# A nanobody interface with a LytTR family regulator

The target was a LytTR family transcriptional regulator from Cytophagales, possibly a single domain of it.

Target sequence: MLKVSQKEVLYIEGGKDYVKIVTPAKVYLMHETMKDMQENLGDKFIRVHRSYIVAADHIKIIKADAVVLSNDNQIPIGSLYKQELLDYFKK

Starting nanobody, numbered sequentially along the chain: DVQLVESGGGVVQPGGSLRLSCVASGYTISGLGLGWYRQAPGKEREKVAHIYLGGNLEYADSAKGRFTISRDESKNTVYLQMNSLRPEDTAAYYCRAFLSEYLVAYWGQGTLVTVSS

Folding the sequences together gives this model.
């Protein structure tokens, strides 16, 4: 049985009926929806786009329309998600 | 590892009620996303009801108003109370647990529910 420590996860990318769980070492596929992943992962993960959830601890830079992760990947920020992202890092 | 054992399935008449139970072992259910799914012959497995890790509940449209998901942490058990059963509810019912720390899902072996006159 494949297990992925959530501490290793950089981001999650959504498809129609699966998600890609992206770590520095591997990409894993899981038969899960973005909604279910968001609801089950808790507050160390932030949904930044219809198709992306990112690990907050791996965000290096927040640009106007993307986040830059610790591995230098850039993940787009959806307009409906930007305020929640900014609010996460207040205080 | 999490192990899940369902019980409570059976044969009932339309309009009847059943309560399904799912006993978890190997992990406390307070740390798990929990759900009930079903699969009728020749159909895809579908979500029926879910308790997310944060406590939010979700029901499929076909279950709203008739089914209630709940849990008892002292017995490490999740339930599905099914009321006003219809023939189209006939399916194998599966318990599912999601352990978010390791992003892994566990499934029970299922319990059969048959609604027929």
């Amino acid at each position: 049985m494949l297990k992925v420590s959530q501490k290793e996860v950089l981001y999650i990318e959504g498809g129609k009926d699966y998600v890609k769980i992206v770590t520095p070492a591997k990409v894993y596929l899981m038969h899960e929806t973005m909604k279910d992943m968001q609801e089950n992962l808790g507050d160390k993960f932030i949904r930044v786009h219809r198709s992306y959830i990112v690990a907050a601890d791996h965000i290096k830079i927040i640009k106007a329309d993307a986040v830059v992760l610790s591995n230098d990947n850039q993940i787009p920020i959806g307009s409906l998600y930007k305020q929640e992202l900014l609010d996460y890092f207040k205080k | 590892d999490v192990q899940l054992v369902e019980s409570g399935g059976g044969v009932v008449q339309p309009g009847g009620s059943l309560r399904l139970s799912c006993v978890a072992s190997g992990y406390t259910i307070s740390g798990l996303g929990l759900g009930w799914y079903r699969q009728a012959p020749g159909k895809e497995r579908e979500k029926v009801a879910h308790i997310y890790l944060g406590g939010n509940l979700e029901y499929a449209d076909s279950a709203k108003g008739r089914f209630t998901i709940s849990r008892d942490e002292s017995k490490n058990t999740v339930y599905l109370q099914m009321n006003s059963l219809r023939p189209e509810d006939t399916a194998a019912y599966y318990c599912r647990a999601f352990l978010s720390e390791y992003l892994v899902a566990y499934w029970g072996q299922g319990t059969l529910v048959t609604v027929s006159s």

All structures and effects described here were computed, not measured in experiments.

## CDR3 backbone and side chains

The first candidate carried Glu101Ile in CDR3, where the glutamate had formed a backbone-to-backbone hydrogen bond with target Gln6. When this edit was modeled, the complex was essentially unaffected, and the starting design remained the incumbent, or best design so far. Isoleucine kept the bond, which probably explains the tolerance, since main-chain atoms made the contact.

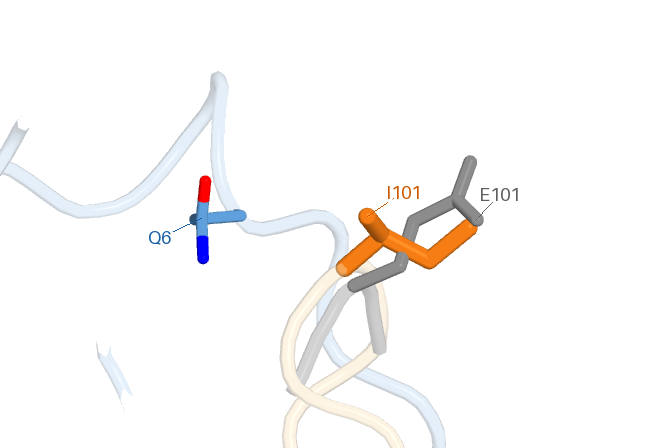
Glu101Ile beside target Gln6, with the old side chain in gray, the new one in orange and the target in blue. Dashes in these pictures mark polar contacts in a single prediction; some don't hold up in repeat predictions, and the text doesn't count them.

Phe98Tyr altered a CDR3 ring that had rested against target Met30, Met37 and Asn40. In silico, affinity declined relative to the incumbent, and the edit was dropped. No reliable binding arrangement emerged, perhaps because the added hydroxyl was hard to accommodate beside two methionines.

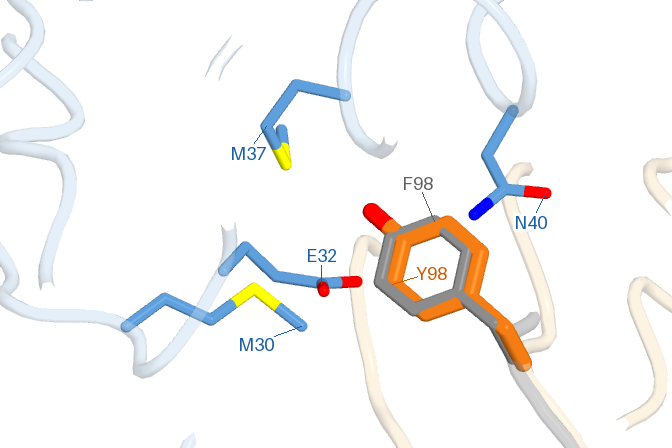
Phe98Tyr with target Met30, Glu32, Met37 and Asn40.

## The CDR2 edge and the hydrophobic patch

Gly54Thr in CDR2 was paired with Leu103Phe in CDR3. The glycine had only grazed target Glu39, while the leucine had lain against target Gln6, Val9, Ile21, Met37 and Leu41. Modeling suggested that the binder gained affinity, and this candidate became the incumbent.

Phe103 kept the leucine's partners and also reached target Val4, Ile12 and Phe45. Thr54 packed against target Glu39 and hydrogen-bonded to it, while binder Leu53 and Ser100 gained bonds to the backbones of target Glu39 and Asn40, respectively. Both fuller hydrophobic packing and better polar anchoring may have contributed.

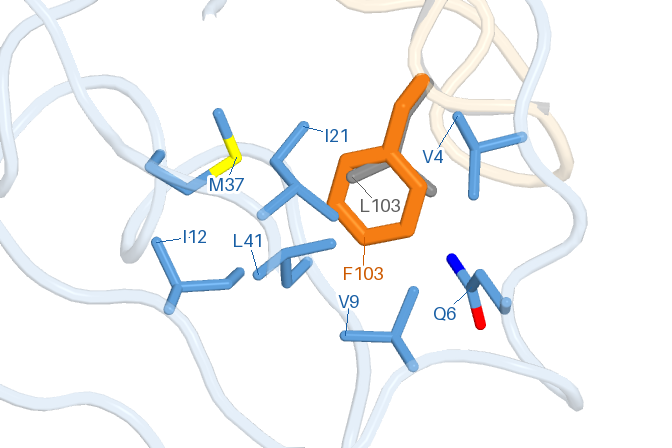
Leu103Phe among target Val4, Gln6, Val9, Ile12, Ile21, Met37 and Leu41.

Thr54His and Asn56Arg replaced two CDR2 residues that had hydrogen-bonded to target Glu39. Predicted affinity fell sharply, and both edits were discarded. His54 made no stable contact, and binder Leu53 lost its backbone bond to Glu39. Arg56 formed a salt bridge with that glutamate but lay near target Lys35, so repulsion and lost anchoring may have outweighed the new ion pair.

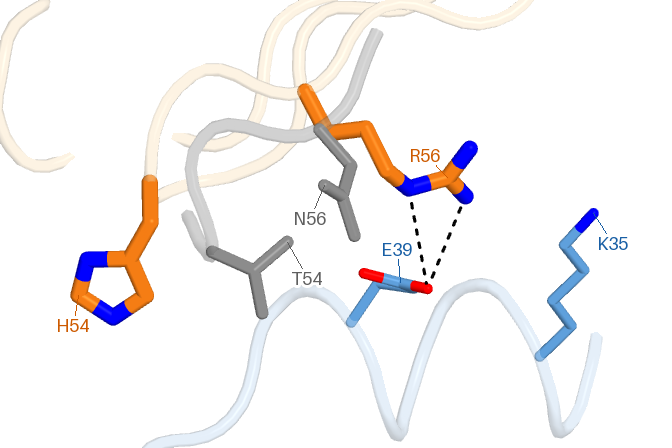
Asn56Arg and Thr54His near target Lys35 and Glu39.

Phe103Trp enlarged the ring in the hydrophobic patch, and the accompanying Ala105Thr changed a residue that had only brushed target Met1 and Met30. The modeled complex was strongly destabilized, so the incumbent stood. The binder could not be placed with confidence. Tryptophan may have been too large for the patch, although its effect was not isolated.

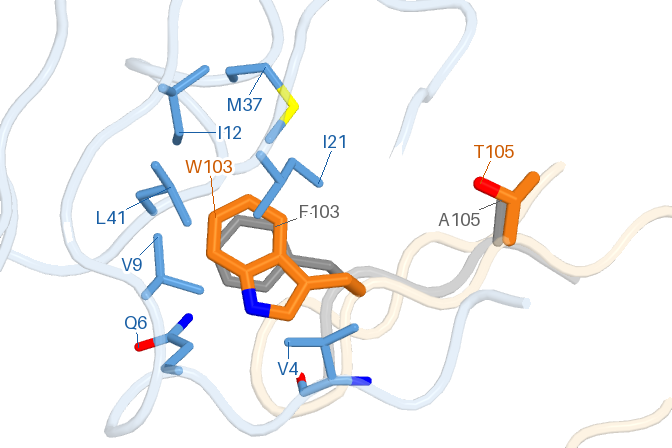
Phe103Trp and Ala105Thr, with target residues including Val9, Ile12, Ile21 and Leu41.

## CDR3 along the target's N-terminus

Tyr102Glu replaced a ring that had leaned on target Lys3 and Ser5 while its backbone bonded to target Val4. In silico, affinity improved over the incumbent, and the edit was carried forward. Glu102 preserved the backbone bond and the packing on Lys3, and added a salt bridge to that lysine. Complementary charge was the likely benefit, apparently outweighing the loss of binder Ser100's bond to target Asn40.

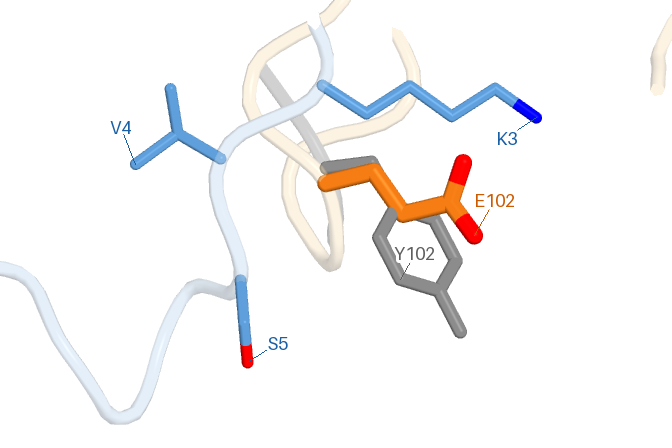
Tyr102Glu alongside target Lys3, Val4 and Ser5.

Ser100Thr and Glu101His changed two residues with backbone hydrogen bonds to target Gln6; the serine had also touched target Leu41. Modeling suggested that the binder lost much of its affinity, and neither edit was kept. No dependable pose remained to explain why. Since position 101 had tolerated isoleucine, branching at position 100 was one possible cause.

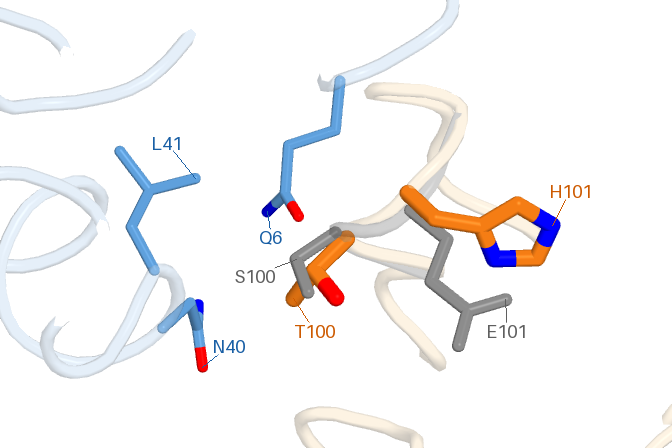
Ser100Thr and Glu101His near target Gln6, Asn40 and Leu41.

The next candidate combined Phe98Tyr with Ser100Asn, altering the ring beside the target's methionines and the serine beside its Gln6 and Leu41. Predicted affinity dropped steeply, and the candidate was rejected. Its placement was uncertain, as it had been with Tyr98 alone, so little could be inferred about the asparagine.

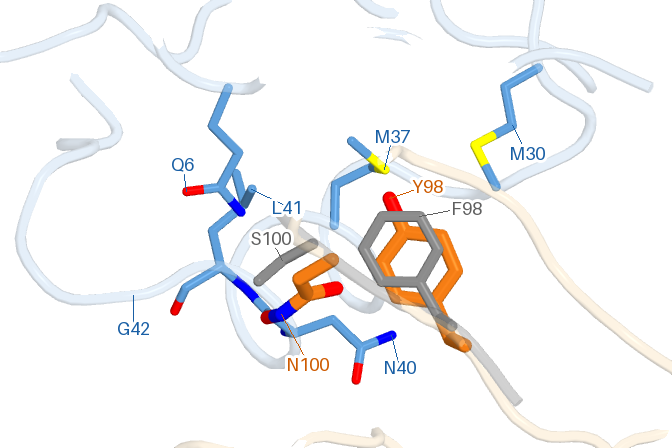
Phe98Tyr and Ser100Asn with target Gln6, Met30, Met37, Asn40 and Leu41.

Phe98Asn, Glu102Leu and Ala105Lys together replaced that same ring, the acid paired with target Lys3, and the alanine near target Met1 and Met30. When they were modeled, the complex was greatly destabilized, and the incumbent was retained. No credible pose was found. Removing hydrophobic packing and a favorable charge at once could account for this, though the lysine may also have mattered.

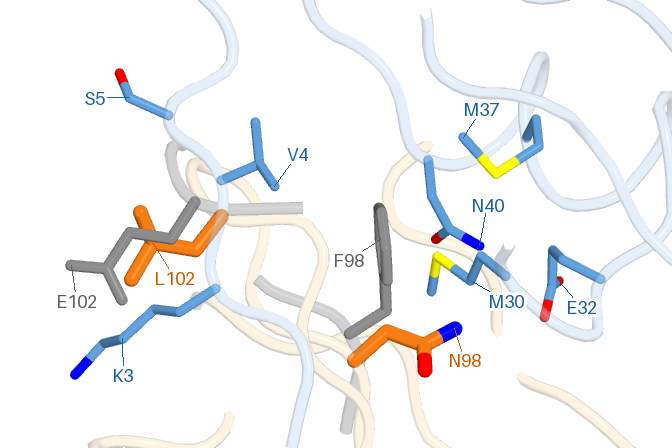
Glu102Leu and Phe98Asn with target residues including Lys3, Val4, Met30 and Met37.

## The target helix and its surroundings

Asn56Trp, Glu58Tyr and Ala105Trp were introduced together. Asn56 had bonded to and packed on target Glu39, Glu58 had formed a salt bridge with target Lys35 while lying close to target Asp36, and Ala105 had made only marginal contact. In silico, affinity surpassed that of the incumbent, and all three edits were adopted.

Trp56 lay against target Lys35 and Glu39, and Trp105 packed on target Glu32 and hydrogen-bonded to it. Tyr58 made no lasting contact, so both the salt bridge and the repulsion disappeared. Nearby, target Met30 gained contact with binder Phe103, while target Met37 lost contact with binder Phe98. The broad indole rings plausibly helped by covering the aliphatic stems of charged side chains, but no edit could be credited separately.

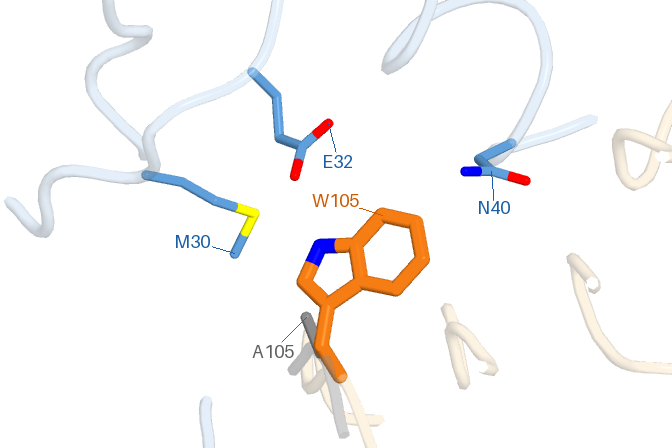
Ala105Trp with target Met30, Glu32 and Asn40.

Glu102Asp shortened the acid that had paired with target Lys3. Modeling suggested that the binder retained its affinity, and Glu102 stayed in place. Aspartate kept the packing on Lys3 and the backbone bond to target Val4, but the salt bridge was lost, as was binder Val104's contact with Lys3. A nearby negative charge therefore seemed sufficient without a direct ion pair.

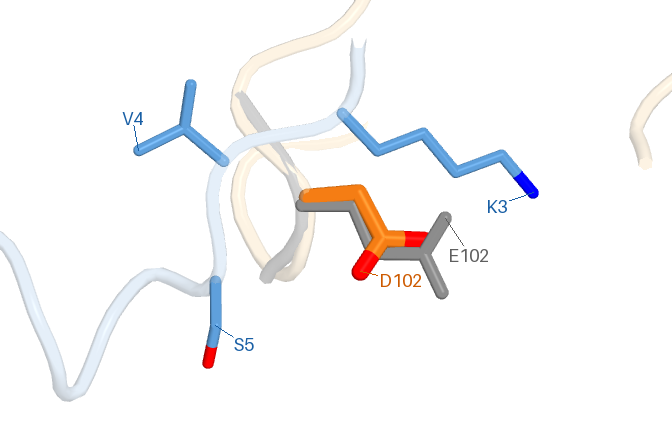
Glu102Asp alongside target Lys3, Val4 and Ser5.

Gly33Tyr in CDR1 was combined with Trp56His. The glycine had scarcely reached target Asn40, whereas the tryptophan had covered target Lys35 and Glu39. Predicted affinity fell substantially, and the pair was abandoned. Tyr33 packed on Asn40 and His56 bonded to Glu39, but binder Tyr52 lost its packing on Asn40 and binder Thr54 lost one bond to Glu39. The tyrosine may have crowded CDR2, or the smaller ring may have covered too little of the helix.

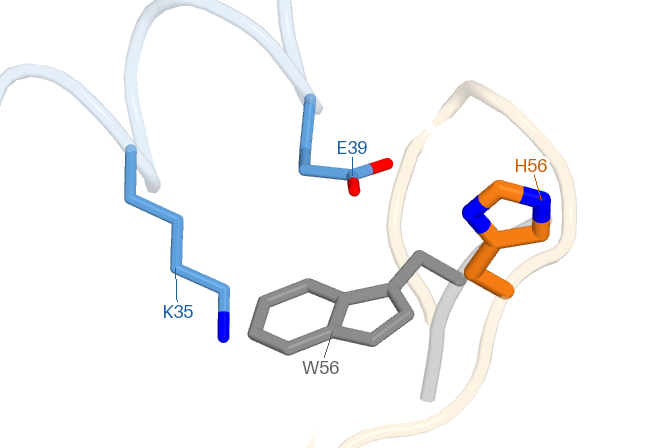
Trp56His beside target Lys35 and Glu39.

## Loop residues around target Gln6 and Glu39

Ser100Leu and Glu102Phe replaced the serine bonded to target Gln6 and the acid paired with target Lys3. The modeled complex was markedly destabilized, and the incumbent was unchanged. Leu100 packed on target Gln6 and Leu41 without the hydrogen bond, and Phe102 touched Lys3 without a salt bridge. Binder Leu53, Phe98 and Val104 each lost a packing contact, suggesting that the added bulk unsettled the wider interface as the favorable charge was removed.

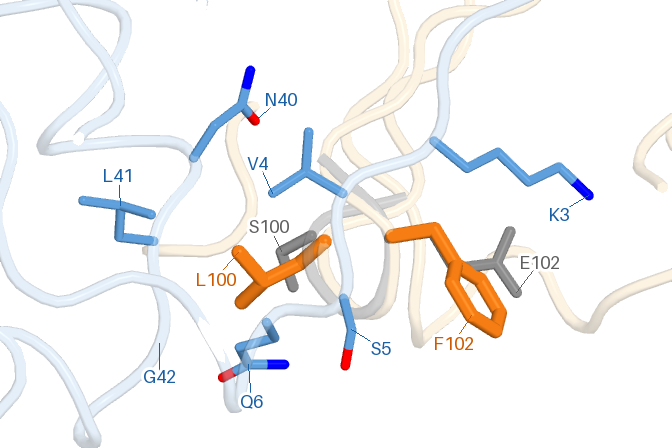
Glu102Phe and Ser100Leu with target Lys3, Val4, Gln6 and Leu41.

His50Arg was tested with Thr54His. His50 had made only glancing contact with target Asn40, while Thr54 had held target Glu39 through several hydrogen bonds. In silico, affinity sank far below the incumbent's, and the edits were set aside. The pose was unresolved. Both His54 candidates had fared poorly, consistent with a role for threonine, although each carried a second edit.

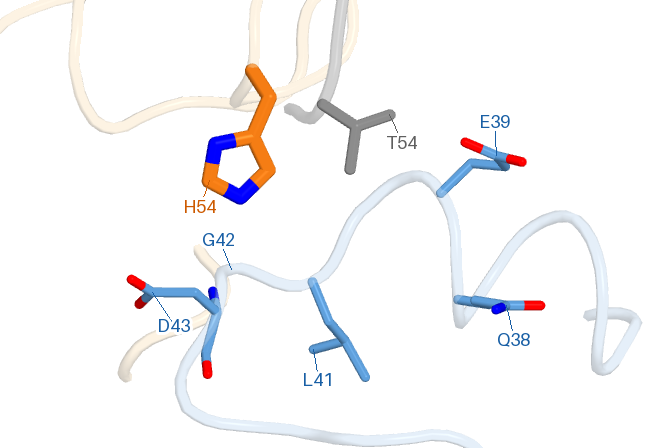
Thr54His near target Gln38, Glu39, Leu41, Gly42 and Asp43.

Ser100His, on its own, changed the residue with a backbone bond to target Gln6. Modeling suggested that affinity was roughly preserved, and the serine was kept. His100 only skimmed target Gln6, Asn40, Leu41 and Gly42, while binder Leu53 gained a backbone bond to Asn40, which may have compensated. Size alone thus seemed unlikely to explain the earlier losses involving position 100.

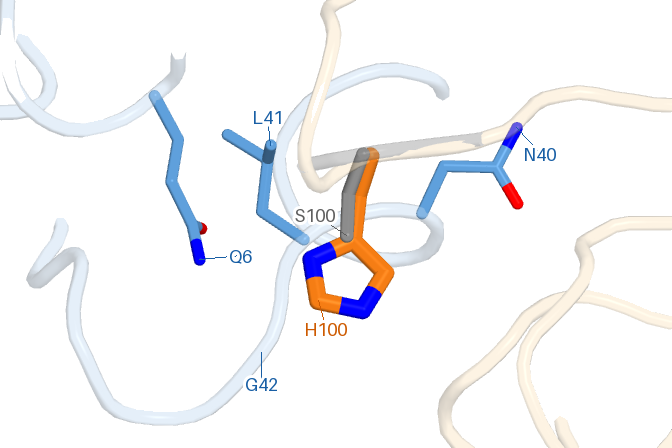
Ser100His near target Gln6, Asn40, Leu41 and Gly42.

## Aromatic contacts across the interface

Tyr52Arg, Ser100Leu and Tyr106Trp formed the next candidate. Tyr52 had bonded to target Asp36 and packed on Asp36, Glu39 and Asn40; Ser100 had bonded to target Gln6, and Tyr106 had rested on target Met1. Predicted affinity fell heavily, and none of the edits was retained. With no trustworthy pose the cause stayed open, but placing arginine near the target's acids had not sufficed in this combination.

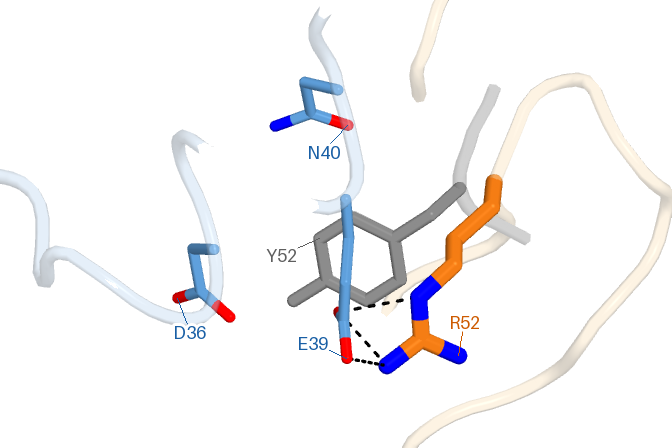
Tyr52Arg with target Asp36, Glu39 and Asn40.

Phe103Leu and Trp105Ala restored two starting residues, removing the rings that had filled the hydrophobic patch and engaged target Glu32. When they were modeled, the complex was destabilized, and the incumbent stood. Leu103 no longer reached target Ile12, Met30, Met37 or Phe45, and Ala105 merely grazed target Met1. Despite a few contacts regained elsewhere, the result suggested that at least one ring mattered.

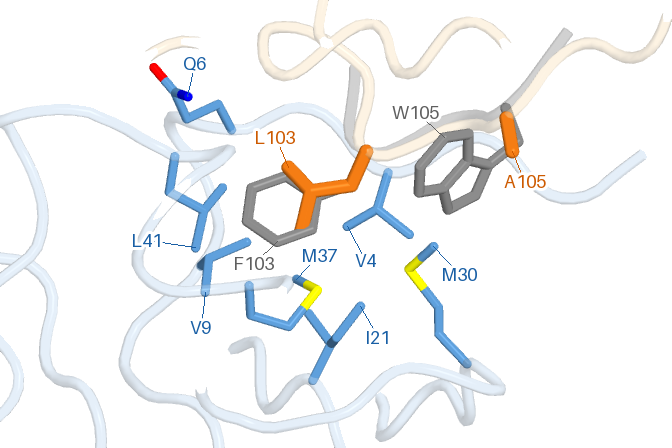
Phe103Leu and Trp105Ala, with target residues including Val9, Ile21, Met30 and Met37.

## What the target favors

The best design carried Gly54Thr, Asn56Trp, Glu58Tyr, Tyr102Glu, Leu103Phe and Ala105Trp. It had a confidently modeled interface and was predicted to bind far better than the starting nanobody.

Final sequence: DVQLVESGGGVVQPGGSLRLSCVASGYTISGLGLGWYRQAPGKEREKVAHIYLTGWLYYADSAKGRFTISRDESKNTVYLQMNSLRPEDTAAYYCRAFLSEEFVWYWGQGTLVTVSS

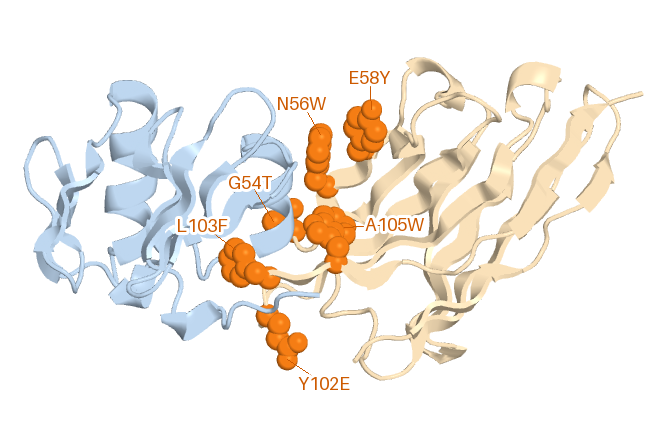
The final complex, with the target in pale blue, the binder in pale orange and the changed side chains as orange spheres.

The predictions favored a CDR3 with phenylalanine at 103 in the target's hydrophobic patch, phenylalanine at 98 beside target Met30, and tryptophan at 105 against target Glu32. Backbone bonds to target Val4 and Gln6 held this loop, and an acid at 102, either glutamate or aspartate, suited target Lys3. Along the target helix, the favored CDR2 offered Tyr52, a small hydrogen-bonding threonine at 54 and a broad tryptophan at 56. Salt bridges from binder Asp1, Lys47 and Arg96 to target Lys3, Asp36 and Glu32, respectively, were present in both the starting and final designs but were never tested.

Position 101 tolerated isoleucine and position 100 tolerated histidine, without predicted gain. The clearest edit to avoid was tyrosine at 98. Histidine at 54, arginine in CDR2, leucine at 100, leucine or phenylalanine at 102 and tryptophan at 103 were also disfavored, though only on the evidence of combined edits.